Side-chain substitutions in a minibinder against a TIGR00725 family protein

The target is a TIGR00725 family protein from Nitrosopumilaceae, possibly a single domain of it. The site combines a largely hydrophobic strand with neighbouring strands, helices and loops. All structures and changes in binding described here come from computation, not measurement.

Target sequence: MTKKVQILVIGHNDNGCTPTHEKIAYEIGCEVAKASCVLITGGLGGVMKAASQGAHDENGLTVGIIPQDDASFANEFCDVVIPSGMGID

Starting binder, 64 residues: FNFWEMDLRGFAEFVNSLERRFGDRDVSEEDIEAIRREFRERFPELADYIEISPINNIIVIRFN

Structure prediction before any mutation:
């Protein structure tokens, strides 16, 4: 199996994210998956969740890197969750 | 490029720090240059293989 390109998407969280940001993030996630790339996000809400959903809906691989020490905090569209444990505060 | 073969904790902390800084703030051209510089300092072995593209305050970083 050949190495896949990895795409990191950073953007507004639930506090800053608008419907326009969500739409663009979702479309980016779809395009990442269609290109057979791996999507990496911070694994939480807003842009992170929308991009993850787009990639997941296109059967792409999604990775969420969250600051918590418990993987259950990640949005539902992350296939692989990496809890960094650095904290939310 | 494979971020978990290098420094997974360091990379994870960098990703989370970016979300903390830009989660509710717009991204300027100066911010993109700062991210590129920080990436070069933190992960010099990757610096020549990344492409950073802002799209409506969404930062897309491609690791070739």
């Amino acid at each position: 199996m050949t190495k896949k390109v990895q795409i990191l998407v950073i953007g507004h969280n639930d506090n800053g994210c608008t419907p326009t940001h969500e739409k663009i993030a979702y479309e980016i996630g779809c395009e990442v998956a269609k290109a057979s790339c791996v999507l990496i996000t911070g694994g939480l809400g807003g842009v992170m969740k929308a991009a993850s959903q787009g990639a997941h809906d296109e059967n792409g691989l999604t990775v969420g890197i969250i600051p918590q020490d418990d993987a259950s905090f990640a949005n539902e569209f992350c296939d692989v969750v990496i809890p960094s444990g650095m904290g939310i505060d | 490029f494979n971020f978990w073969e290098m420094d997974l904790r360091g990379f994870a902390e960098f990703v989370n720090s970016l979300e903390r800084r830009f989660g509710d703030r717009d991204v300027s051209e100066e911010d993109i240059e700062a991210i590129r510089r920080e990436f070069r300092e933190r992960f010099p072995e990757l610096a020549d293989y990344i492409e950073i593209s802002p799209i409506n305050n969404i930062i897309v970083i491609r690791f070739n």

In the starting model, the binder's second strand pairs with the target strand from Gln6 to Ile10. Its first helix lies across target Ile10, Ile65 and Met86. Each variant is compared with the working design, the best one so far, and every substitution is in the binder.

The first variant is F22L+I58L. Binder Phe22 grazes target Gly11 and His12, while Ile58, in the second strand, packs against target Ile24, Ala25, Ile28 and Val47. The variant is predicted to bind worse. Leu22 only brushes Ile10, and Leu58 keeps Ala25 and Val47 but loses both isoleucines. Isoleucine's branching may fit this patch better, although the two substitutions are not separated.

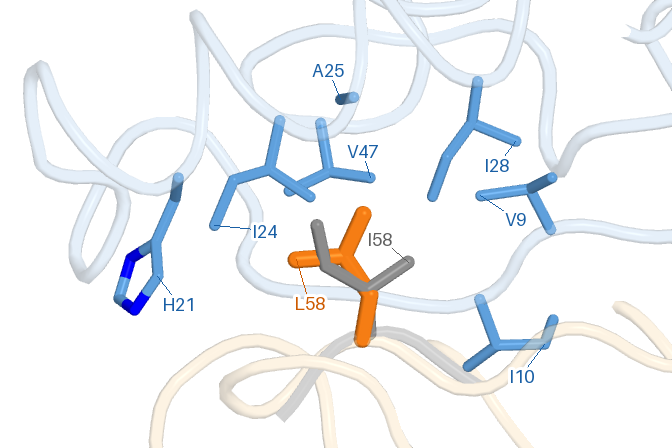
I58L near target Ile24, Ala25, Ile28 and Val47, with the old side chain gray, the new one orange and target residues blue. Dashes in these pictures mark polar contacts in a single prediction; some don't hold up in repeat predictions, and the text doesn't count them.

In E19L+N57S, binder Glu19 of the first helix starts out against target Ile10 and Met48, hydrogen bonded to the Gly11 backbone. Loop residue Asn57 lightly touches target residues 10 to 12 and His21. Predicted binding is far worse. The binder adopts a different pose, with Leu19 on target Cys37 and Ser57 near Lys3, Val5 and Gln6. Leucine's side chain cannot hydrogen bond, so an anchor may have been lost.

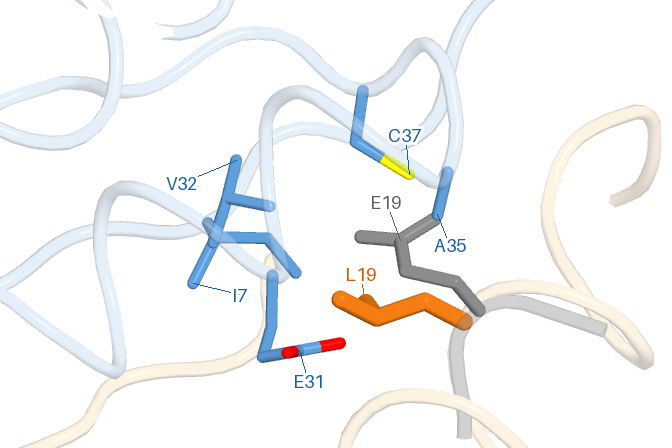
E19L with the designs superimposed, showing target Ile7, Val32, Ala35 and Cys37.

E19R+R25A replaces the same glutamate along with binder Arg25, whose backbone hydrogen bonds to target His12. This pair is predicted to bind worse. The pose again changes, putting Arg19 on target Val5 and leaving Ala25 without a steady contact. A long, positive side chain may not fit the space beside Gly11.

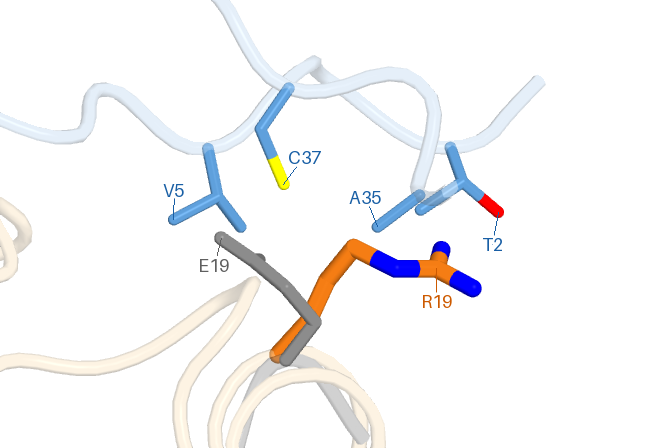
E19R with the designs superimposed, showing target Thr2, Val5, Ala35 and Cys37.

N16H+E19Q pairs another change at Glu19 with one a helical turn away. Binder Asn16 hydrogen bonds to target Ser84 and the Ile65 backbone and packs against Pro67 and Met86. The variant is predicted to bind better and becomes the working design. His16 gives up the backbone bond but keeps its other contacts and adds packing on Ile65 and Ile66. Gln19 retains Gly11 and Met48. Broader packing by the ring could help, as could removing a charge from fairly nonpolar surroundings.

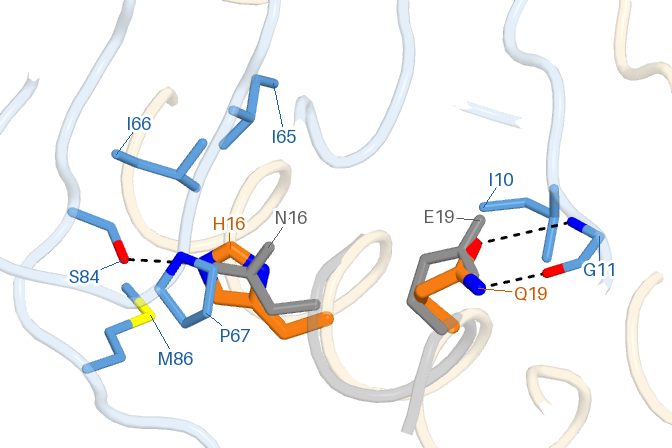
N16H+E19Q among target Gly11, Ile65, Ile66, Pro67, Ser84 and Met86.

F22M+N56S alters binder Phe22, at the fringe of target residues 10 to 12, and Asn56, a loop residue resting on target Ile24. It is predicted to bind far worse, and no reliable placement emerges. Such modest contacts do not explain the loss, though either residue might support the binder's own shape.

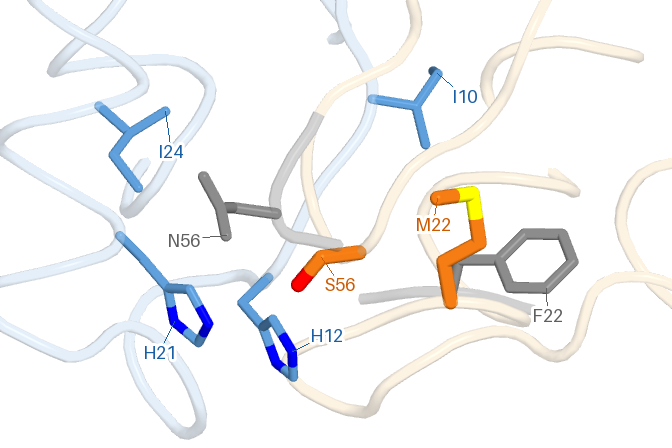
F22M+N56S with the designs superimposed, showing target Ile10, His12, His21 and Ile24.

In L46F+N57D+V60I, binder loop residues Leu46 and Asn57 have no steady contact in the working design, and strand residue Val60 lies on target Ile28. The combination is predicted to bind better, and all three substitutions are carried forward. Phe46 stays off the target, Asp57 skims residues 10 to 12 and His21, and Ile60 remains on Ile28. Elsewhere, binder Asn2 gains a hydrogen bond to target Gln6, and Phe3 regains its starting contacts with Ile40 and Ile82. Isoleucine may cover Ile28 more fully, but its share of the gain is unknown.

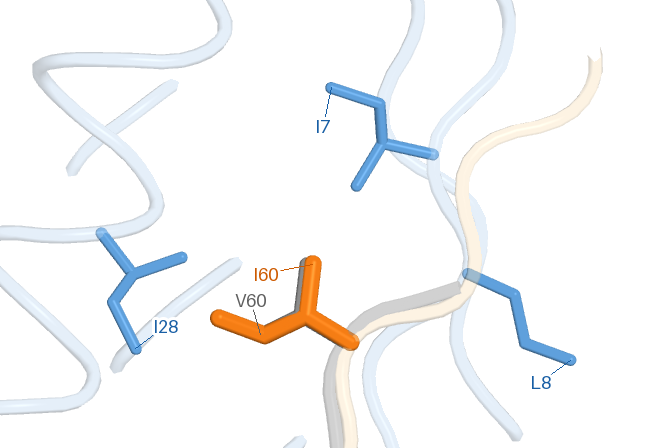
V60I beside target Ile7, Leu8 and Ile28.

H16Y+D57S+I60R changes binder His16, with its bond to target Ser84, the lightly engaged Asp57, and Ile60 on target Ile28. Binding is predicted to be far worse. Tyr16 bonds to the target Gly42 backbone and reaches Leu44 but loses Ser84, Ile65 and Ile66. Ser57 sits much as aspartate did, and Arg60 still meets Ile28. Tyrosine may be too long for the histidine site, and arginine brings charge to a hydrophobic contact.

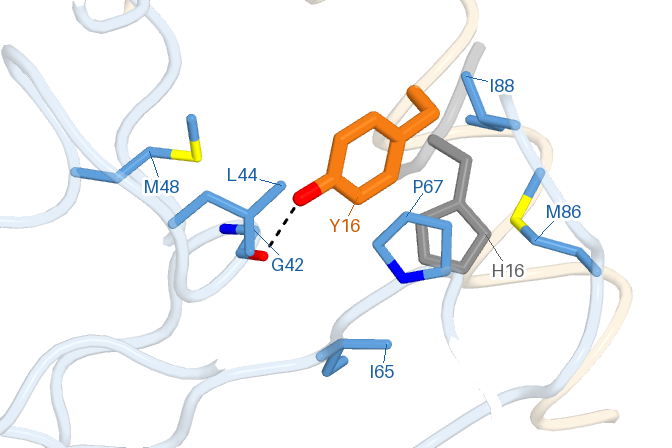
H16Y among target Gly42, Leu44, Ile65, Pro67 and Met86.

S17D+D24S involves binder Ser17, a helix residue without steady target contact, and Asp24, a loop residue that grazes target His12. The variant is predicted to bind about as well as the working design and is not adopted. Asp17 makes no lasting contact and Ser24 still grazes His12, consistent with peripheral positions.

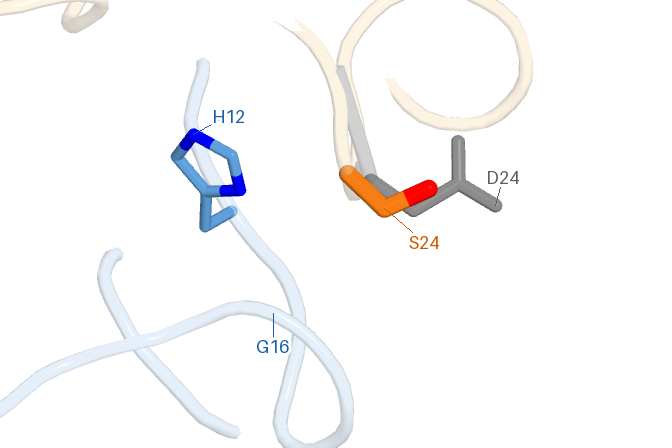
D24S near target His12 and Gly16.

In G23L+I59K, both original residues make backbone hydrogen bonds. Binder Gly23 bonds to target His12 and Asn13, and Ile59 pairs with target Ile10 while packing against it. The pair is predicted to bind far worse, with no dependable model of the complex. The loop may need a conformation that glycine adopts more easily, and lysine is a poor substitute for a hydrophobic strand residue.

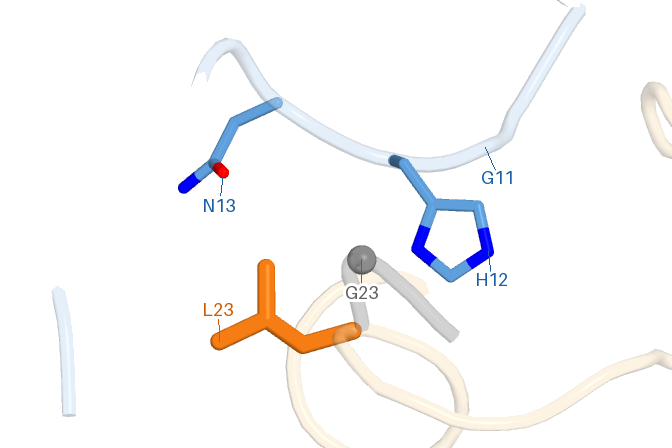
G23L beside target Gly11, His12 and Asn13.

H16Y+Q19Y replaces the binder helix residues that bond to target Ser84 and Gly11, respectively. Here the prediction is for far worse binding. Tyr16 again trades Ser84 for Gly42. Tyr19 bonds to the backbones of target Val9 and Gly42 and packs against Ile10, Gly11, Gly42 and Met48. The new contacts evidently do not compensate, perhaps because two large rings crowd the same region.

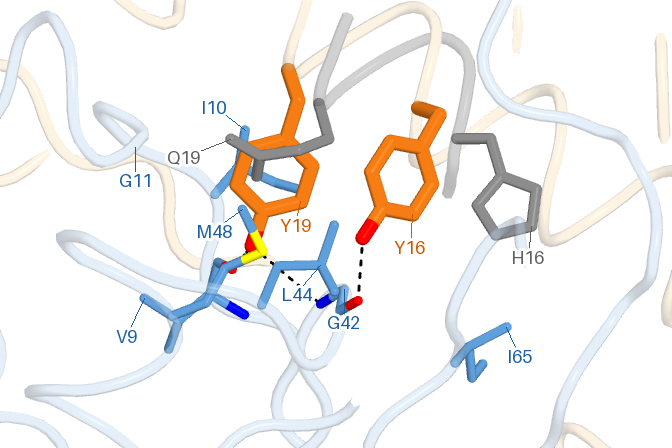
H16Y+Q19Y among target Val9, Ile10, Gly11, Gly42, Leu44 and Met48.

F1M+D24S changes binder Phe1, which brushes target Lys3 and Gln6, and revisits Asp24 near target His12. This variant is predicted to bind better and takes over as the working design. Met1 just reaches Gln6, and Ser24 stays lightly against His12, so the contacts offer no explanation. The earlier neutral result with D24S points tentatively to F1M, but neither appears alone.

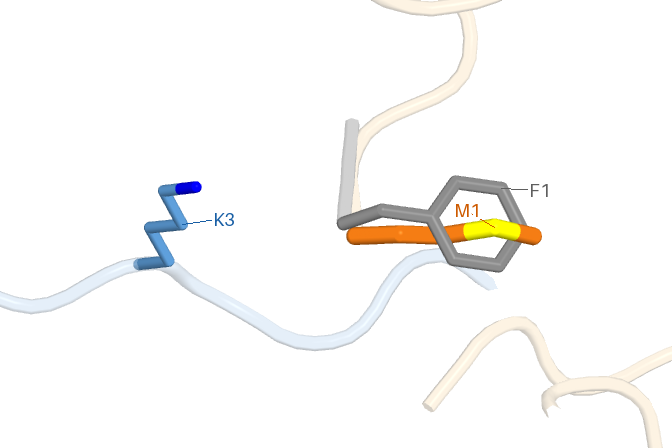
F1M near target Lys3.

A12K+I59Y+I61F alters binder Ala12, which rests on target Met86, and strand residues Ile59 and Ile61, which pair with and pack against target Ile10 and Leu8. The variant is predicted to bind far worse. Lys12 adds packing on Ile65 and Ser84 and a bond to the Pro83 backbone. Both strand positions keep their pairing, but Tyr59 no longer packs on Ile10, while Phe61 extends to it. Binder Phe3 and Arg9 lose target Ile82 and Met86, suggesting that the added bulk disturbs the fit nearby.

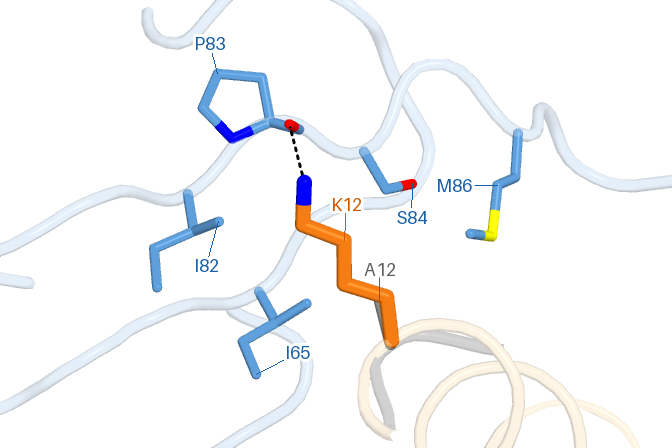
A12K among target Ile65, Pro83, Ser84 and Met86.

In D26L+F63W, binder loop residue Asp26 is in slight contact with target His12, and Phe63 pairs with the target Gln6 backbone and packs against Leu8. Worse binding is predicted. Leu26 has no steady contact, and Trp63 packs against Gln6 and Leu8 but loses the backbone pairing. The larger ring may pry apart the end of the shared sheet.

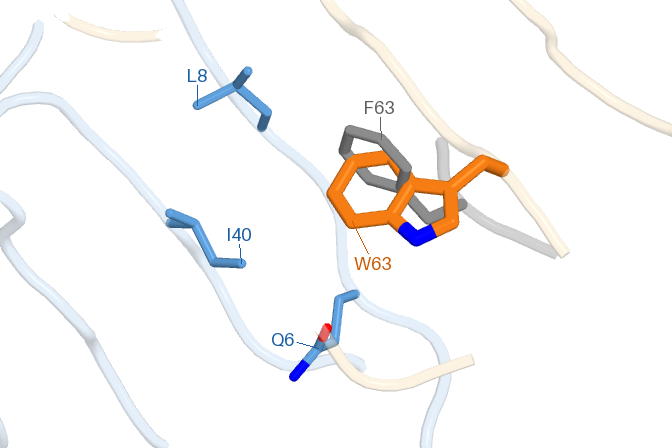
F63W beside target Gln6, Leu8 and Ile40.

R20F+I58P replaces binder Arg20, which lies against target Asp89 and bonds to its backbone, and Ile58, on the patch formed by target Ile24, Ala25, Ile28 and Val47. It is predicted to bind far worse and has no well-defined position on the target. Phenylalanine lacks arginine's hydrogen bond donors, and proline probably distorts the strand, so either could be responsible.

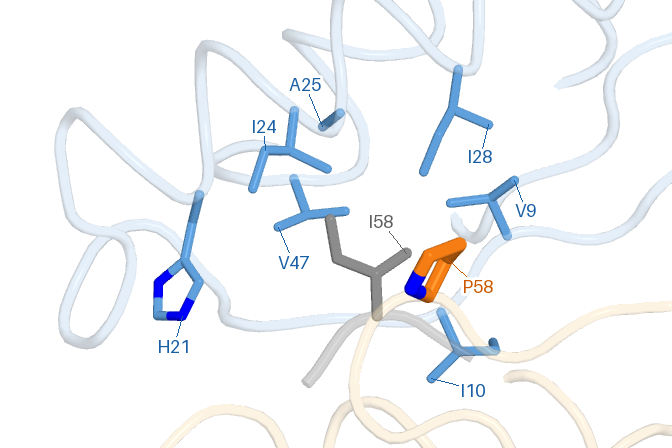
I58P with the designs superimposed, showing target Ile24, Ala25, Ile28 and Val47.

L18F+R62F concerns binder Leu18, in the helix against target Ile10, and Arg62, in the strand against target Val5 and Ile7. Predicted binding comes out far worse. Phe18 keeps Ile10 and Phe62 keeps Ile7, but the Val5 contact disappears, and binder Ile59 stops packing on Ile10. The ring at position 18 may displace Ile59 from their shared partner.

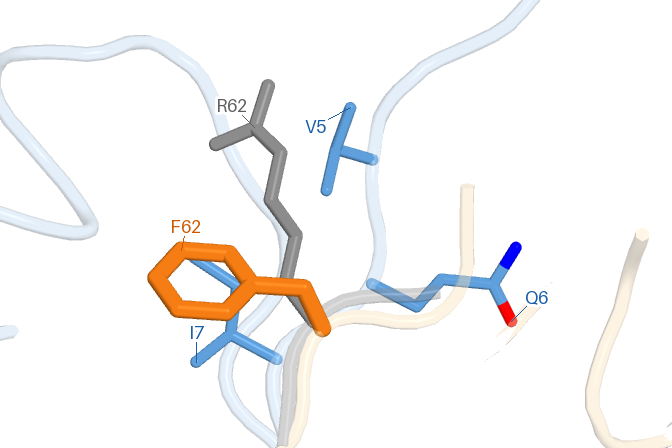
R62F beside target Val5, Gln6 and Ile7.

M1I+L18P+D57L changes Leu18 on target Ile10 together with two binder residues in light contact, Met1 near target Gln6 and Asp57 near residues 10 to 12 and His21. The variant is predicted to bind far worse, and its placement is uncertain. Proline lacks the backbone hydrogen needed within a helix, making L18P a plausible, though not isolated, cause.

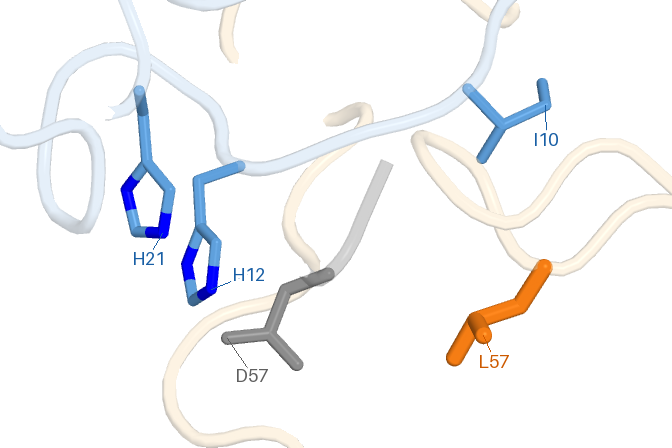
D57L with the designs superimposed, showing target Ile10, His12 and His21.

In W4N+F63Q, binder Trp4 only skims target Gln6, whereas Phe63 pairs with it and packs against Leu8. This pair is predicted to bind worse. Asn4 gains a hydrogen bond to Gln6, but Gln63 loses both the pairing and Leu8, and binder Asn2, Phe3 and Arg62 lose Gln6 bonding, Ile82 and Val5, respectively. As with tryptophan at position 63, the end of the sheet appears to loosen.

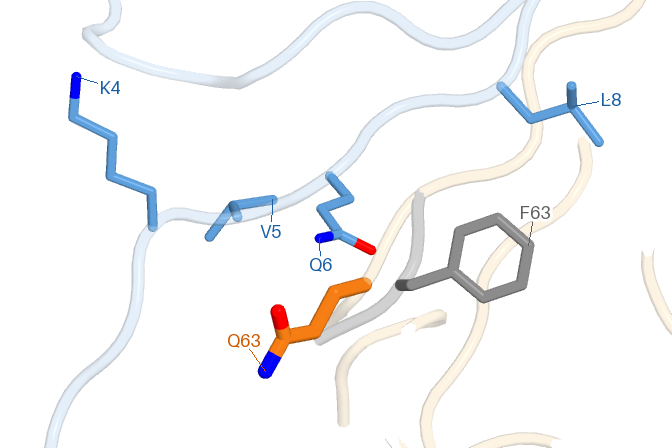
F63Q near target Lys4, Val5, Gln6 and Leu8.

The best design overall carries F1M+N16H+E19Q+D24S+L46F+N57D+V60I. It is predicted to bind far better than the starting binder, and its interface is modelled with confidence.

Final binder: MNFWEMDLRGFAEFVHSLQRRFGSRDVSEEDIEAIRREFRERFPEFADYIEISPINDIIIIRFN

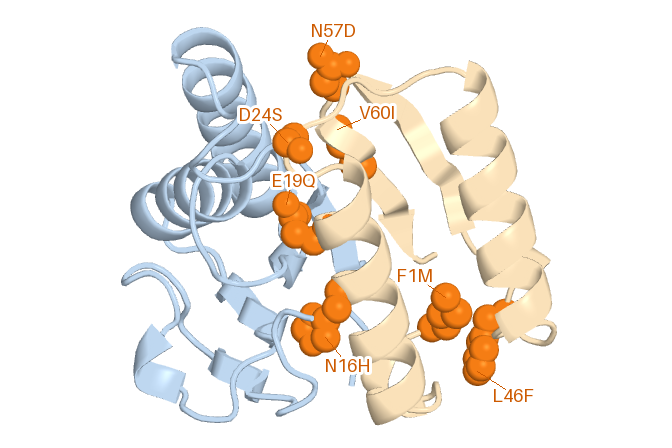
The final complex, with the target pale blue, the binder pale orange and side chains that differ from the start as orange spheres.

The predictions favor a binder strand whose positions 59, 61 and 63 pair with target Ile10, Leu8 and Gln6. Isoleucine suits binder positions 58 to 61, covering Ile10, Leu8 and the patch around target Ile28, with Arg62 on target Val5 and Ile7 and Phe63 on Leu8. Along the helix, they favor moderately sized polar residues that both pack and hydrogen bond: His16 toward target Ser84 and Gln19 toward Gly11. They also support keeping binder Leu18 on target Ile10, Arg20 at Asp89, Gly23 beside Asn13, and Phe3 on Ile40 and Ile82.

Because every variant combines substitutions, the warnings are inferences. The predictions argue against larger aromatic rings at binder positions 16, 18, 19, 59 and 61, charges at 59 and 60, proline within the helix or strand, and replacements for Phe63 that break the backbone pairing.